The surface this nanobody covers on its target, an Escherichia coli protein of the adhesin biosynthesis transcription regulatory family, is a loop near the N-terminus together with the end of a helix and the turn that follows it. All structures here are computed, and so is every verdict on whether binding rises, falls or holds; nothing is measured.

Target: MRNFWKTNKKRYAYPGCMGAEQFDLLIDISAIHSEKVISALKDYYVTGLEPKDACKKNKVSMSYFSVSRNKLMLLNSLVASVARYYSPASV

Starting nanobody: QVQLVESGGGLVQAGGSLRLSCAASGSIFGLGNTGWYRQAPGKQRELVATILRDGDTYYADSVKGRFTISRDNAKNTVYLQMNSLKPEDTAVYYCRHRYARGGEPYDYWGQGTQVTVSS

A model of the two together, with the target as the first chain:
Amino acid sequence: MRNFWKTNKKRYAYPGCMGAEQFDLLIDISAIHSEKVISALKDYYVTGLEPKDACKKNKVSMSYFSVSRNKLMLLNSLVASVARYYSPASV
Amino acid sequence: QVQLVESGGGLVQAGGSLRLSCAASGSIFGLGNTGWYRQAPGKQRELVATILRDGDTYYADSVKGRFTISRDNAKNTVYLQMNSLKPEDTAVYYCRHRYARGGEPYDYWGQGTQVTVSS
């Protein structure tokens, strides 16, 4: 595996693993505006609810949630990719 | 290998209290988010409470004001204090810890501890 972009591993934000501050920052730089879907995504990524439960709780369709989750997942992957250019290097 | 072990379950009368513990074999609770889940017979497993890496907490509506999640990183243990227990709290309770490092997910489950609340 020569580049983490080219691996078979998905470069997702994983459910129930994300900190609240990281989530809020990703939302701030996203094009996601719906408060309902933002709450459902937070319940999924931060709190750890399953997609069905997050959508039911927040009254969001599964299709809208899925589209928005894919957008946030791609955004998180891009942020992870560029993060090396902002990290101090020891060399 | 990291293992999670739940303890503190048992039989208790309605209105009583129990404190569940989730002990880790290594120092992992500061790395990510820890949740308590429960599964009653014939029902889907549900999230009860979460404590985030930064210490923020979240609770299911059914347990708000009655349950408290807490963490002691020095003891490698996460707790669930359960007060004012009801028969509908009867379930197997599972501890789950998740974190991501270097783009890789880590997802640990305990084996569960039975809580039975008699009326």
């Amino acid at each position: 595996m020569r580049n983490f972009w080219k691996t078979n591993k998905k470069r997702y934000a994983y459910p129930g693993c994300m900190g609240a501050e990281q989530f809020d920052l990703l939302i701030d730089i996203s094009a996601i505006h719906s408060e309902k879907v933002i709450s459902a995504l937070k319940d999924y990524y931060v709190t750890g609810l399953e997609p069905k439960d997050a959508c039911k709780k927040n009254k969001v369709s599964m299709s809208y949630f899925s589209v928005s989750r894919n957008k946030l997942m791609l955004l998180n992957s891009l942020v992870a990719s560029v993060a090396r250019y902002y990290s101090p290097a020891s060399v | 290998q990291v293992q999670l072990v739940e303890s503190g379950g048992g039989l208790v009368q309605a209105g009583g209290s129990l404190r569940l513990s989730c002990a880790a074999s290594g120092s992992i609770f500061g790395l990510g988010n820890t949740g308590w889940y429960r599964q009653a017979p014939g029902k889907q497993r549900e999230l009860v409470a979460t404590i985030l890496r930064d210490g923020d907490t979240y609770y299911a509506d059914s347990v708000k004001g009655r349950f408290t999640i807490s963490r002691d990183n020095a003891k490698n243990t996460v707790y669930l204090q359960m007060n004012s227990l009801k028969p509908e709290d009867t379930a197997v309770y599972y501890c789950r810890h998740r974190y991501a490092r270097g783009g890789e997910p880590y997802d640990y489950w305990g084996q569960g501890t039975q809580v039975t609340v008699s009326s």

Numbering runs sequentially along each chain, not by an antibody scheme. At the outset, binder N33 in CDR1 hydrogen-bonds to the backbone of target G16, M18 and V46. The framework and CDR2 cover target V46 to L49, while CDR3 lies along target Y14 to C17. Every replacement is in the binder, and each mutant is built on and compared with the best design so far, the incumbent.

The first mutant combines R98H, A100I and G102W in CDR3. R98 hydrogen-bonds to the backbone of target P15 and packs against G16 and C17, A100 grazes target Y14 and C17, and G102 has no stable partner. Predicted affinity is sharply down. No reliable pose emerges, so there are no new contacts to explain why.

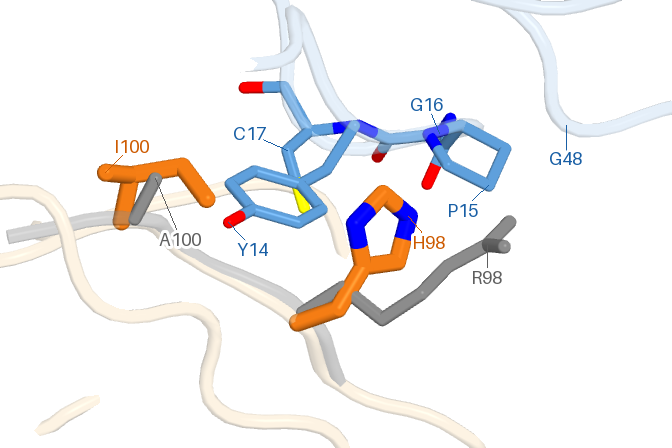
R98H and A100I overlaid near target Y14 to C17, with old side chains gray, new ones orange and target residues blue. Each close-up shows one of several predicted models, with close polar atoms joined by dashes; the discussion ignores those that don't recur across predictions.

Next come Y58V, Y99I and A100D. Y58 in CDR2 rests on target T47, while Y99 and A100 brush target C17, and A100 also Y14. This set tends to worsen predicted binding greatly, and the binder finds no convincing placement. Valine may be too short to stand in for the tyrosine ring.

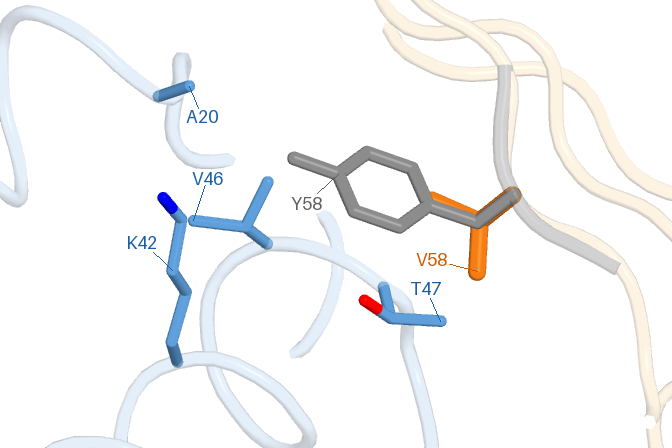
Y58V overlaid near target V46 and T47.

Now take R98G, A100I and P105M. R98 holds the target's P15 backbone, A100 is peripheral, and P105 leans on target Y14. The modelled complex binds far more tightly than the incumbent, and all three replacements carry forward. The pose shifts: M105 reaches target Y14, C17, Y45 and M73, and I100 makes a backbone-to-backbone hydrogen bond with target C17 and packs against Q22. G98 makes little contact, but binder R96 takes over the P15 bond, and binder R45 forms a salt bridge with target E50. Plausibly, glycine lets the loop settle while flexible methionine fills a hydrophobic patch. A100I also appears in the first mutant, so it is no guarantee by itself.

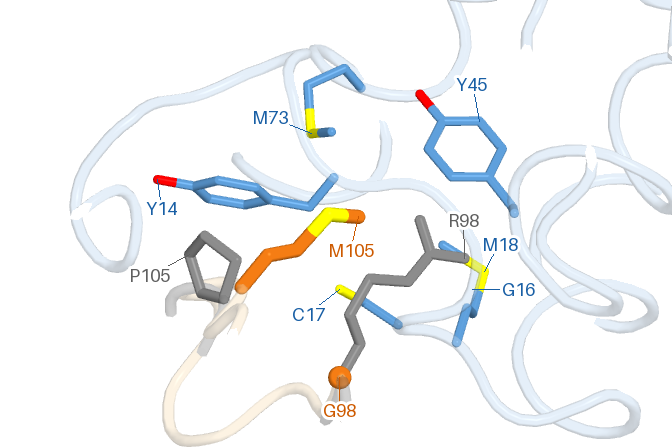
P105M and R98G near target Y14, C17, Y45 and M73, with the old binder laid onto the new pose.

The following mutant has G30Y, Y99N and Y106N. G30 in CDR1 has no lasting contact, and both tyrosines skim target C17, with Y106 also near Y14. Predicted affinity goes up, and this becomes the incumbent. Y30 still has no steady partner and the asparagines only graze target C17, so the contacts don't explain the gain.

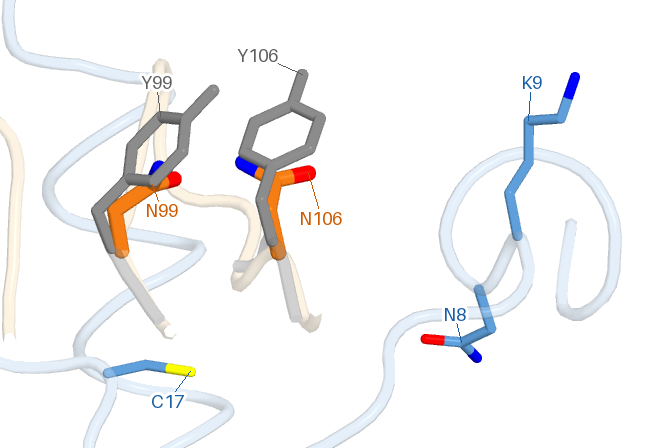
Y106N and Y99N with target N8, K9 and C17.

Consider Y58S, R96Q and N99D. Y58 now covers target T47 and L49, R96 bonds to the target's P15 backbone, and N99 brushes target C17. Together they weaken computed binding considerably. The binder adopts a different pose, with S58 against target Y12, Q96 against V67 and D99 just reaching L74. Losing the tyrosine may remove an anchor for the previous orientation.

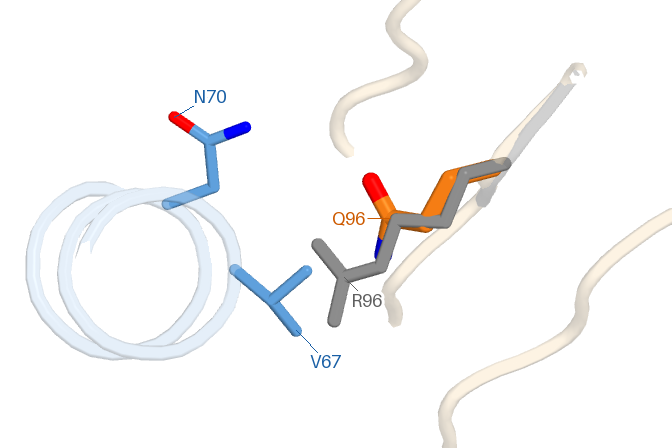
R96Q near target V67 and N70, with the old binder laid onto the new pose.

Another mutant carries Y58I, G98E and N99F, replacing the ring over target T47 and L49 and two residues that skirt target C17. The complex is predicted to bind much less tightly than the incumbent, with no trustworthy pose. Hydrophobicity alone may not suffice at 58, or glutamate may not fit where glycine sits.

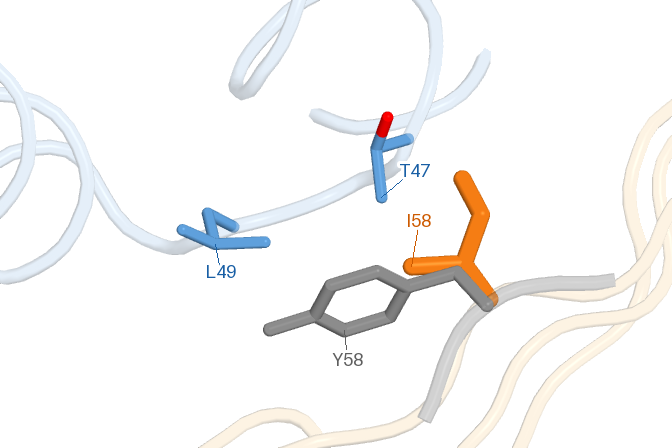
Y58I overlaid beside target T47 and L49.

Y58T, G98E and G103H revisit two of those sites and add G103, whose backbone hydrogen-bonds to target N76. Predicted affinity falls steeply, and the docking is unresolved. Y58 and G98 again change together, so their effects can't be separated.

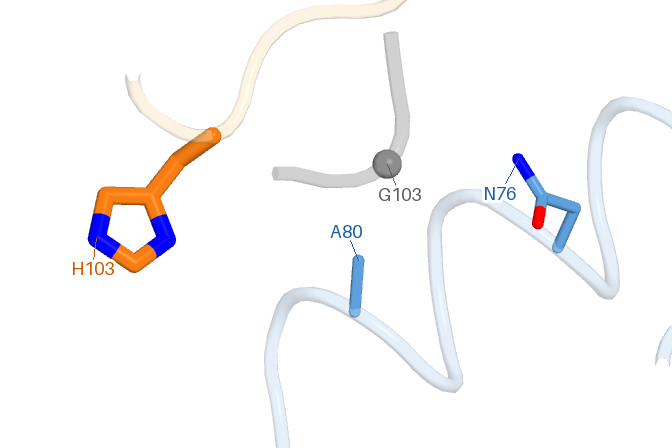
G103H overlaid near target N76 and A80.

With G98Y, G102A and N106A, only light contacts are involved: G98 with target G16 and C17, G102 with A80, and N106 with C17. The combination makes expected binding far worse, leaving no dependable pose. Y58 is intact here, which points to CDR3, perhaps to a ring crowding position 98.

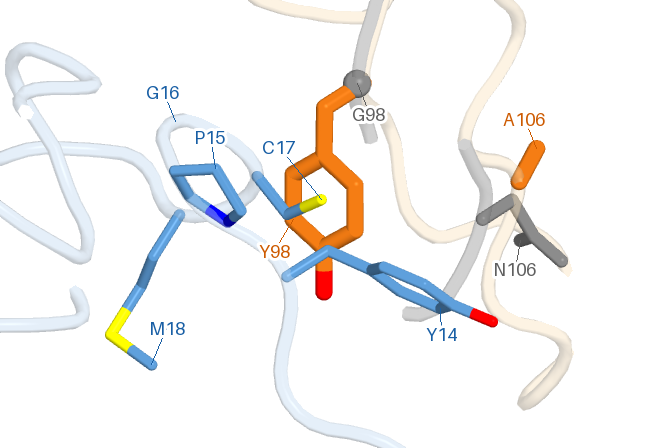
G98Y and N106A overlaid along target Y14 to M18.

Then there are G98F, N99R and M105W. G98 and N99 lie by target C17, and M105 packs against target A13, Y14, C17 and Y45. The modelled complex is much weaker than the incumbent, and its geometry is uncertain. Rigid rings may be hard to accommodate in place of glycine and a pliable methionine.

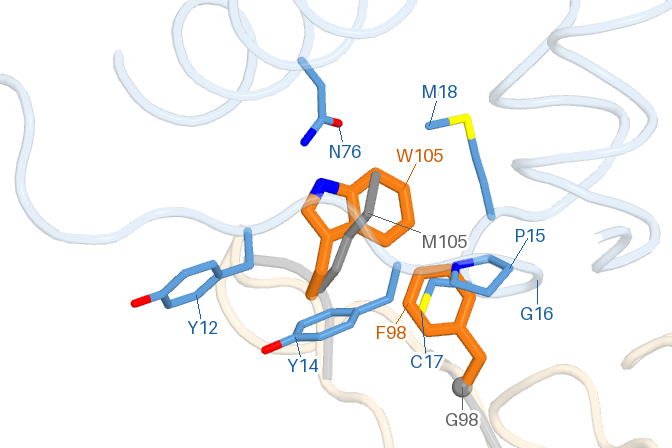
M105W and G98F overlaid near target Y12, Y14 to M18, and N76.

The next replacements are N33Y, L52I and M105R. N33 bonds to the target backbone, L52 in CDR2 rests on target V46, and M105 occupies the patch around target Y14. Predicted affinity is far down, with no settled pose. Tyrosine probably can't reproduce the amide's hydrogen bonds, and arginine would bring charge into a largely nonpolar site.

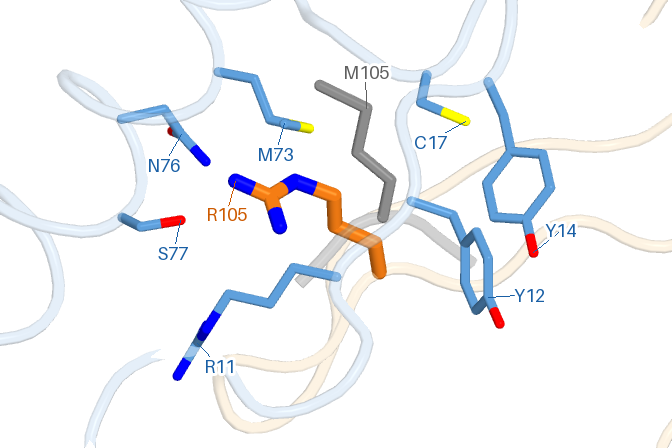
M105R overlaid near target Y14, C17, M73 and N76.

Consider F29L, R96S and D107S. F29 has no steady contact, R96 bonds to and packs against target P15, and D107 lies on target Y14. These improve predicted binding and pass into the incumbent. L29 and S96 have no stable target partner, and S107 stays on Y14, while binder I100 gains target M18 and M105 gains N76. The P15 bond thus appears dispensable, and smaller, uncharged neighbors may let CDR3 sit more snugly.

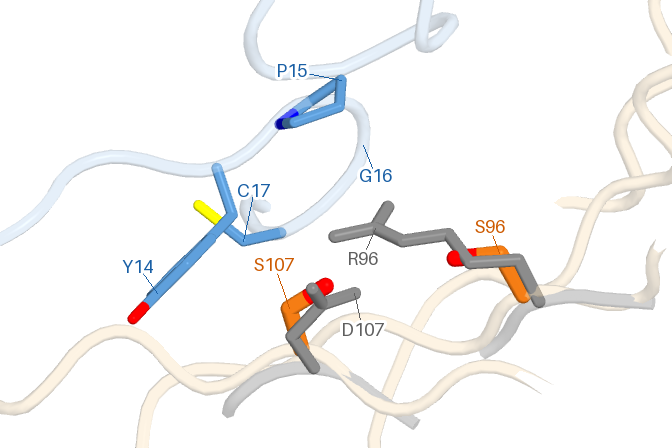
R96S and D107S beside target Y14 to C17.

N33A, I100W and S107M alter the backbone-binding asparagine, the isoleucine on target C17 and M18, and the serine on target Y14. The complex is computed to bind far less tightly than the incumbent, and no credible pose results. Alanine cannot make side-chain hydrogen bonds, and the added bulk elsewhere may compound that loss.

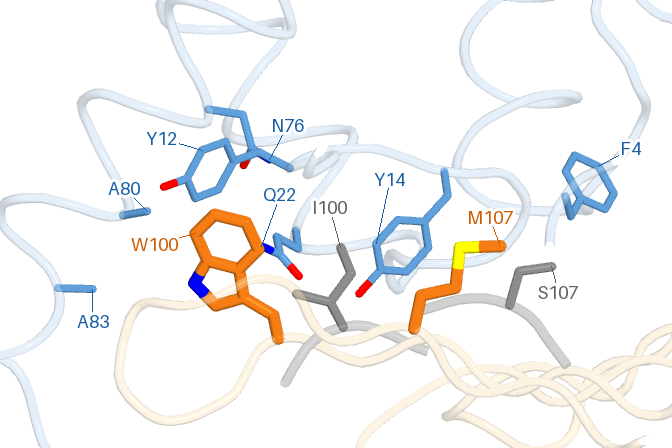
I100W and S107M with target Y12, Y14, Q22 and N76.

In L52P, G98W and I100F, the old residues meet target V46, G16 and C17, and C17 and M18, respectively. Predicted affinity drops heavily, without a well-defined pose. Proline could distort CDR2, and the rings could crowd the target loop.

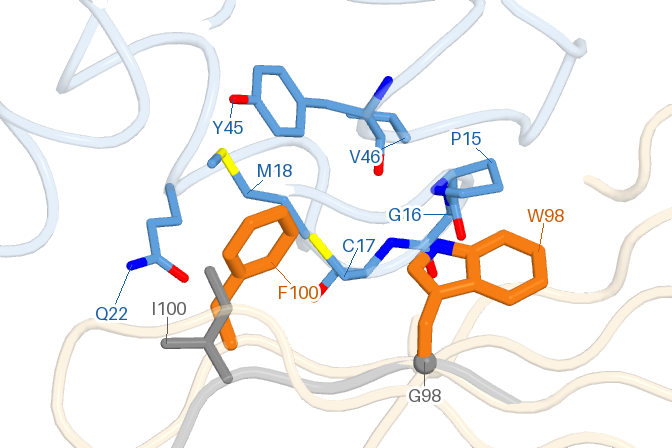
I100F and G98W overlaid near target G16 to M18, Q22 and Y45.

Take N99S, G102D and M105V. N99 and G102 merely brush target C17 and A80, whereas M105 spans target A13, Y14, C17, Y45, M73 and N76. This set greatly worsens modelled binding. Here a pose survives: S99 and D102 stay marginal, binder T50 picks up packing on target T47, and V105 keeps only target Y14 and C17. Valine's shorter reach is the likeliest cause, although it isn't tested alone.

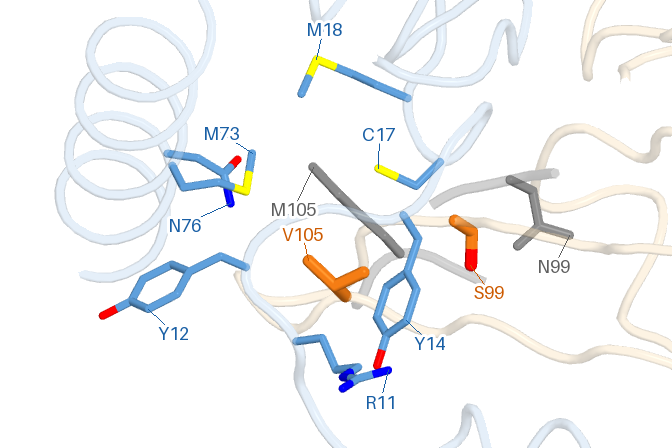
M105V and N99S near target Y14, C17, M73 and N76.

N33M, G98W and M105V replace the asparagine on the target backbone, the glycine by target G16, and the methionine reaching target M73. The predicted complex is far weaker than the incumbent and cannot be placed with confidence. Lost hydrogen bonds, crowding and reduced packing could all contribute.

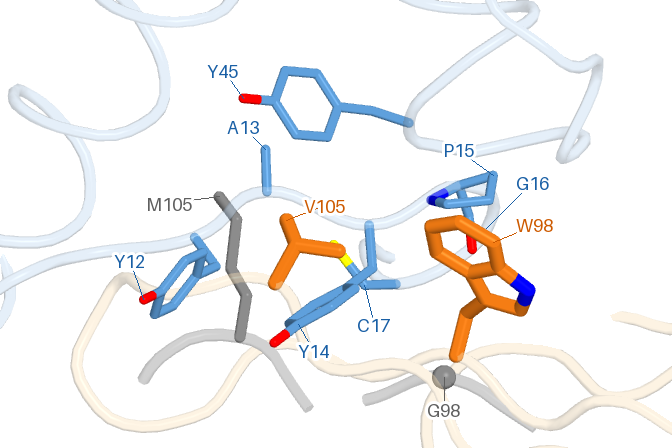
M105V and G98W overlaid near target Y12 to C17 and Y45.

For N33H, Y58W and I100S, the starting contacts are the backbone of target G16, M18 and V46, the T47 and L49 surface, and the C17 and M18 surface. Predicted affinity is strongly down, and the pose is unreliable. Histidine and tryptophan retain some of the old chemistry but perhaps not the shape, and serine offers little to pack with.

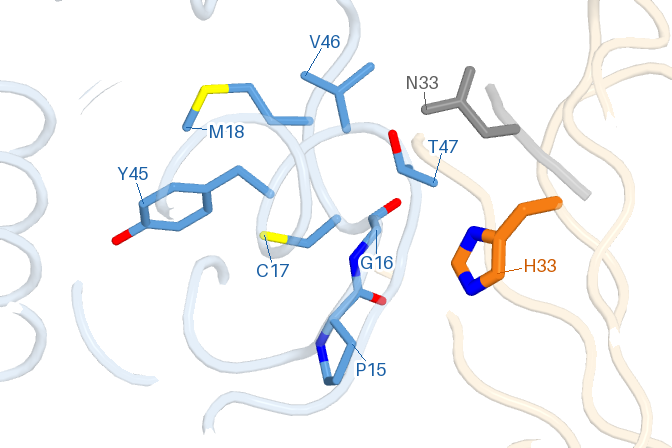
N33H among target G16, M18 and V46.

Consider G98E, G103F and S107D, where the old residues graze target G16 and C17, bond to target N76, and rest on target Y14. They make expected binding much worse, with no clear docking. Aspartate at 107 is compatible with a pose in earlier designs, so suspicion falls more on the lost glycines.

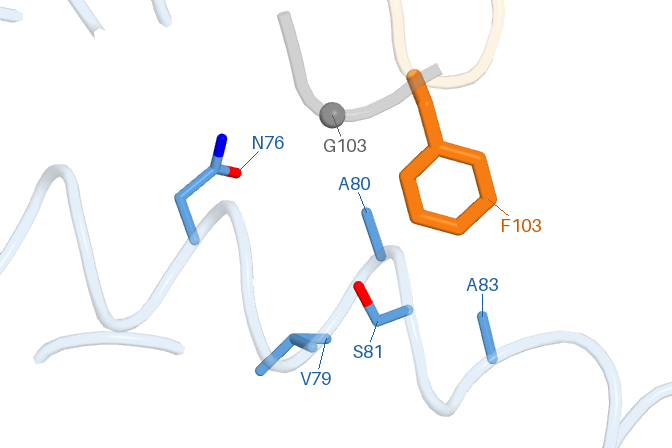
G103F overlaid near target N76 and A80.

The best design overall is therefore the F29L, R96S and D107S mutant, which also carries G30Y, R98G, Y99N, A100I, P105M and Y106N. It is predicted to bind far better than the start, with a confidently modelled interface.

Final nanobody: QVQLVESGGGLVQAGGSLRLSCAASGSILYLGNTGWYRQAPGKQRELVATILRDGDTYYADSVKGRFTISRDNAKNTVYLQMNSLKPEDTAVYYCSHGNIRGGEMNSYWGQGTQVTVSS

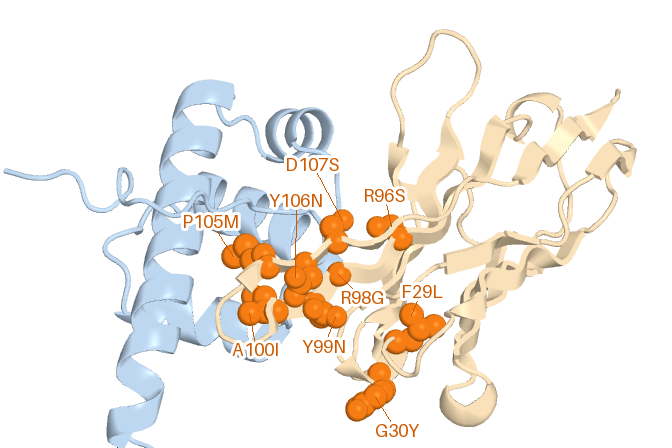
The whole final complex, with the target pale blue, the binder pale orange and side chains that differ from the start as orange spheres.

The predictions favor a binder that meets this target's exposed backbone with hydrogen bonds and its nonpolar patches with well-fitted side chains. That means an amide at binder N33 for target G16, M18 and V46, a long, flexible methionine at 105 between target Y14, Y45 and M73, and isoleucine at 100 on target C17 and M18. Binder L47, L52 and Y58 cover the stretch from target V46 to L49, where Y37 and T50 add hydrogen bonds to the target backbone. Binder R45 and E104 pair with target E50 and K9.

The favored CDR3 also keeps glycine at 98 and 103, with small polar residues at 96, 99, 106 and 107. The predictions argue against rings or glutamate at 98, rings at 100 and 103, a short, bulky or charged residue at 105, and replacing N33 or Y58. Since replacements always come in groups, these preferences are inferred from patterns across mutants.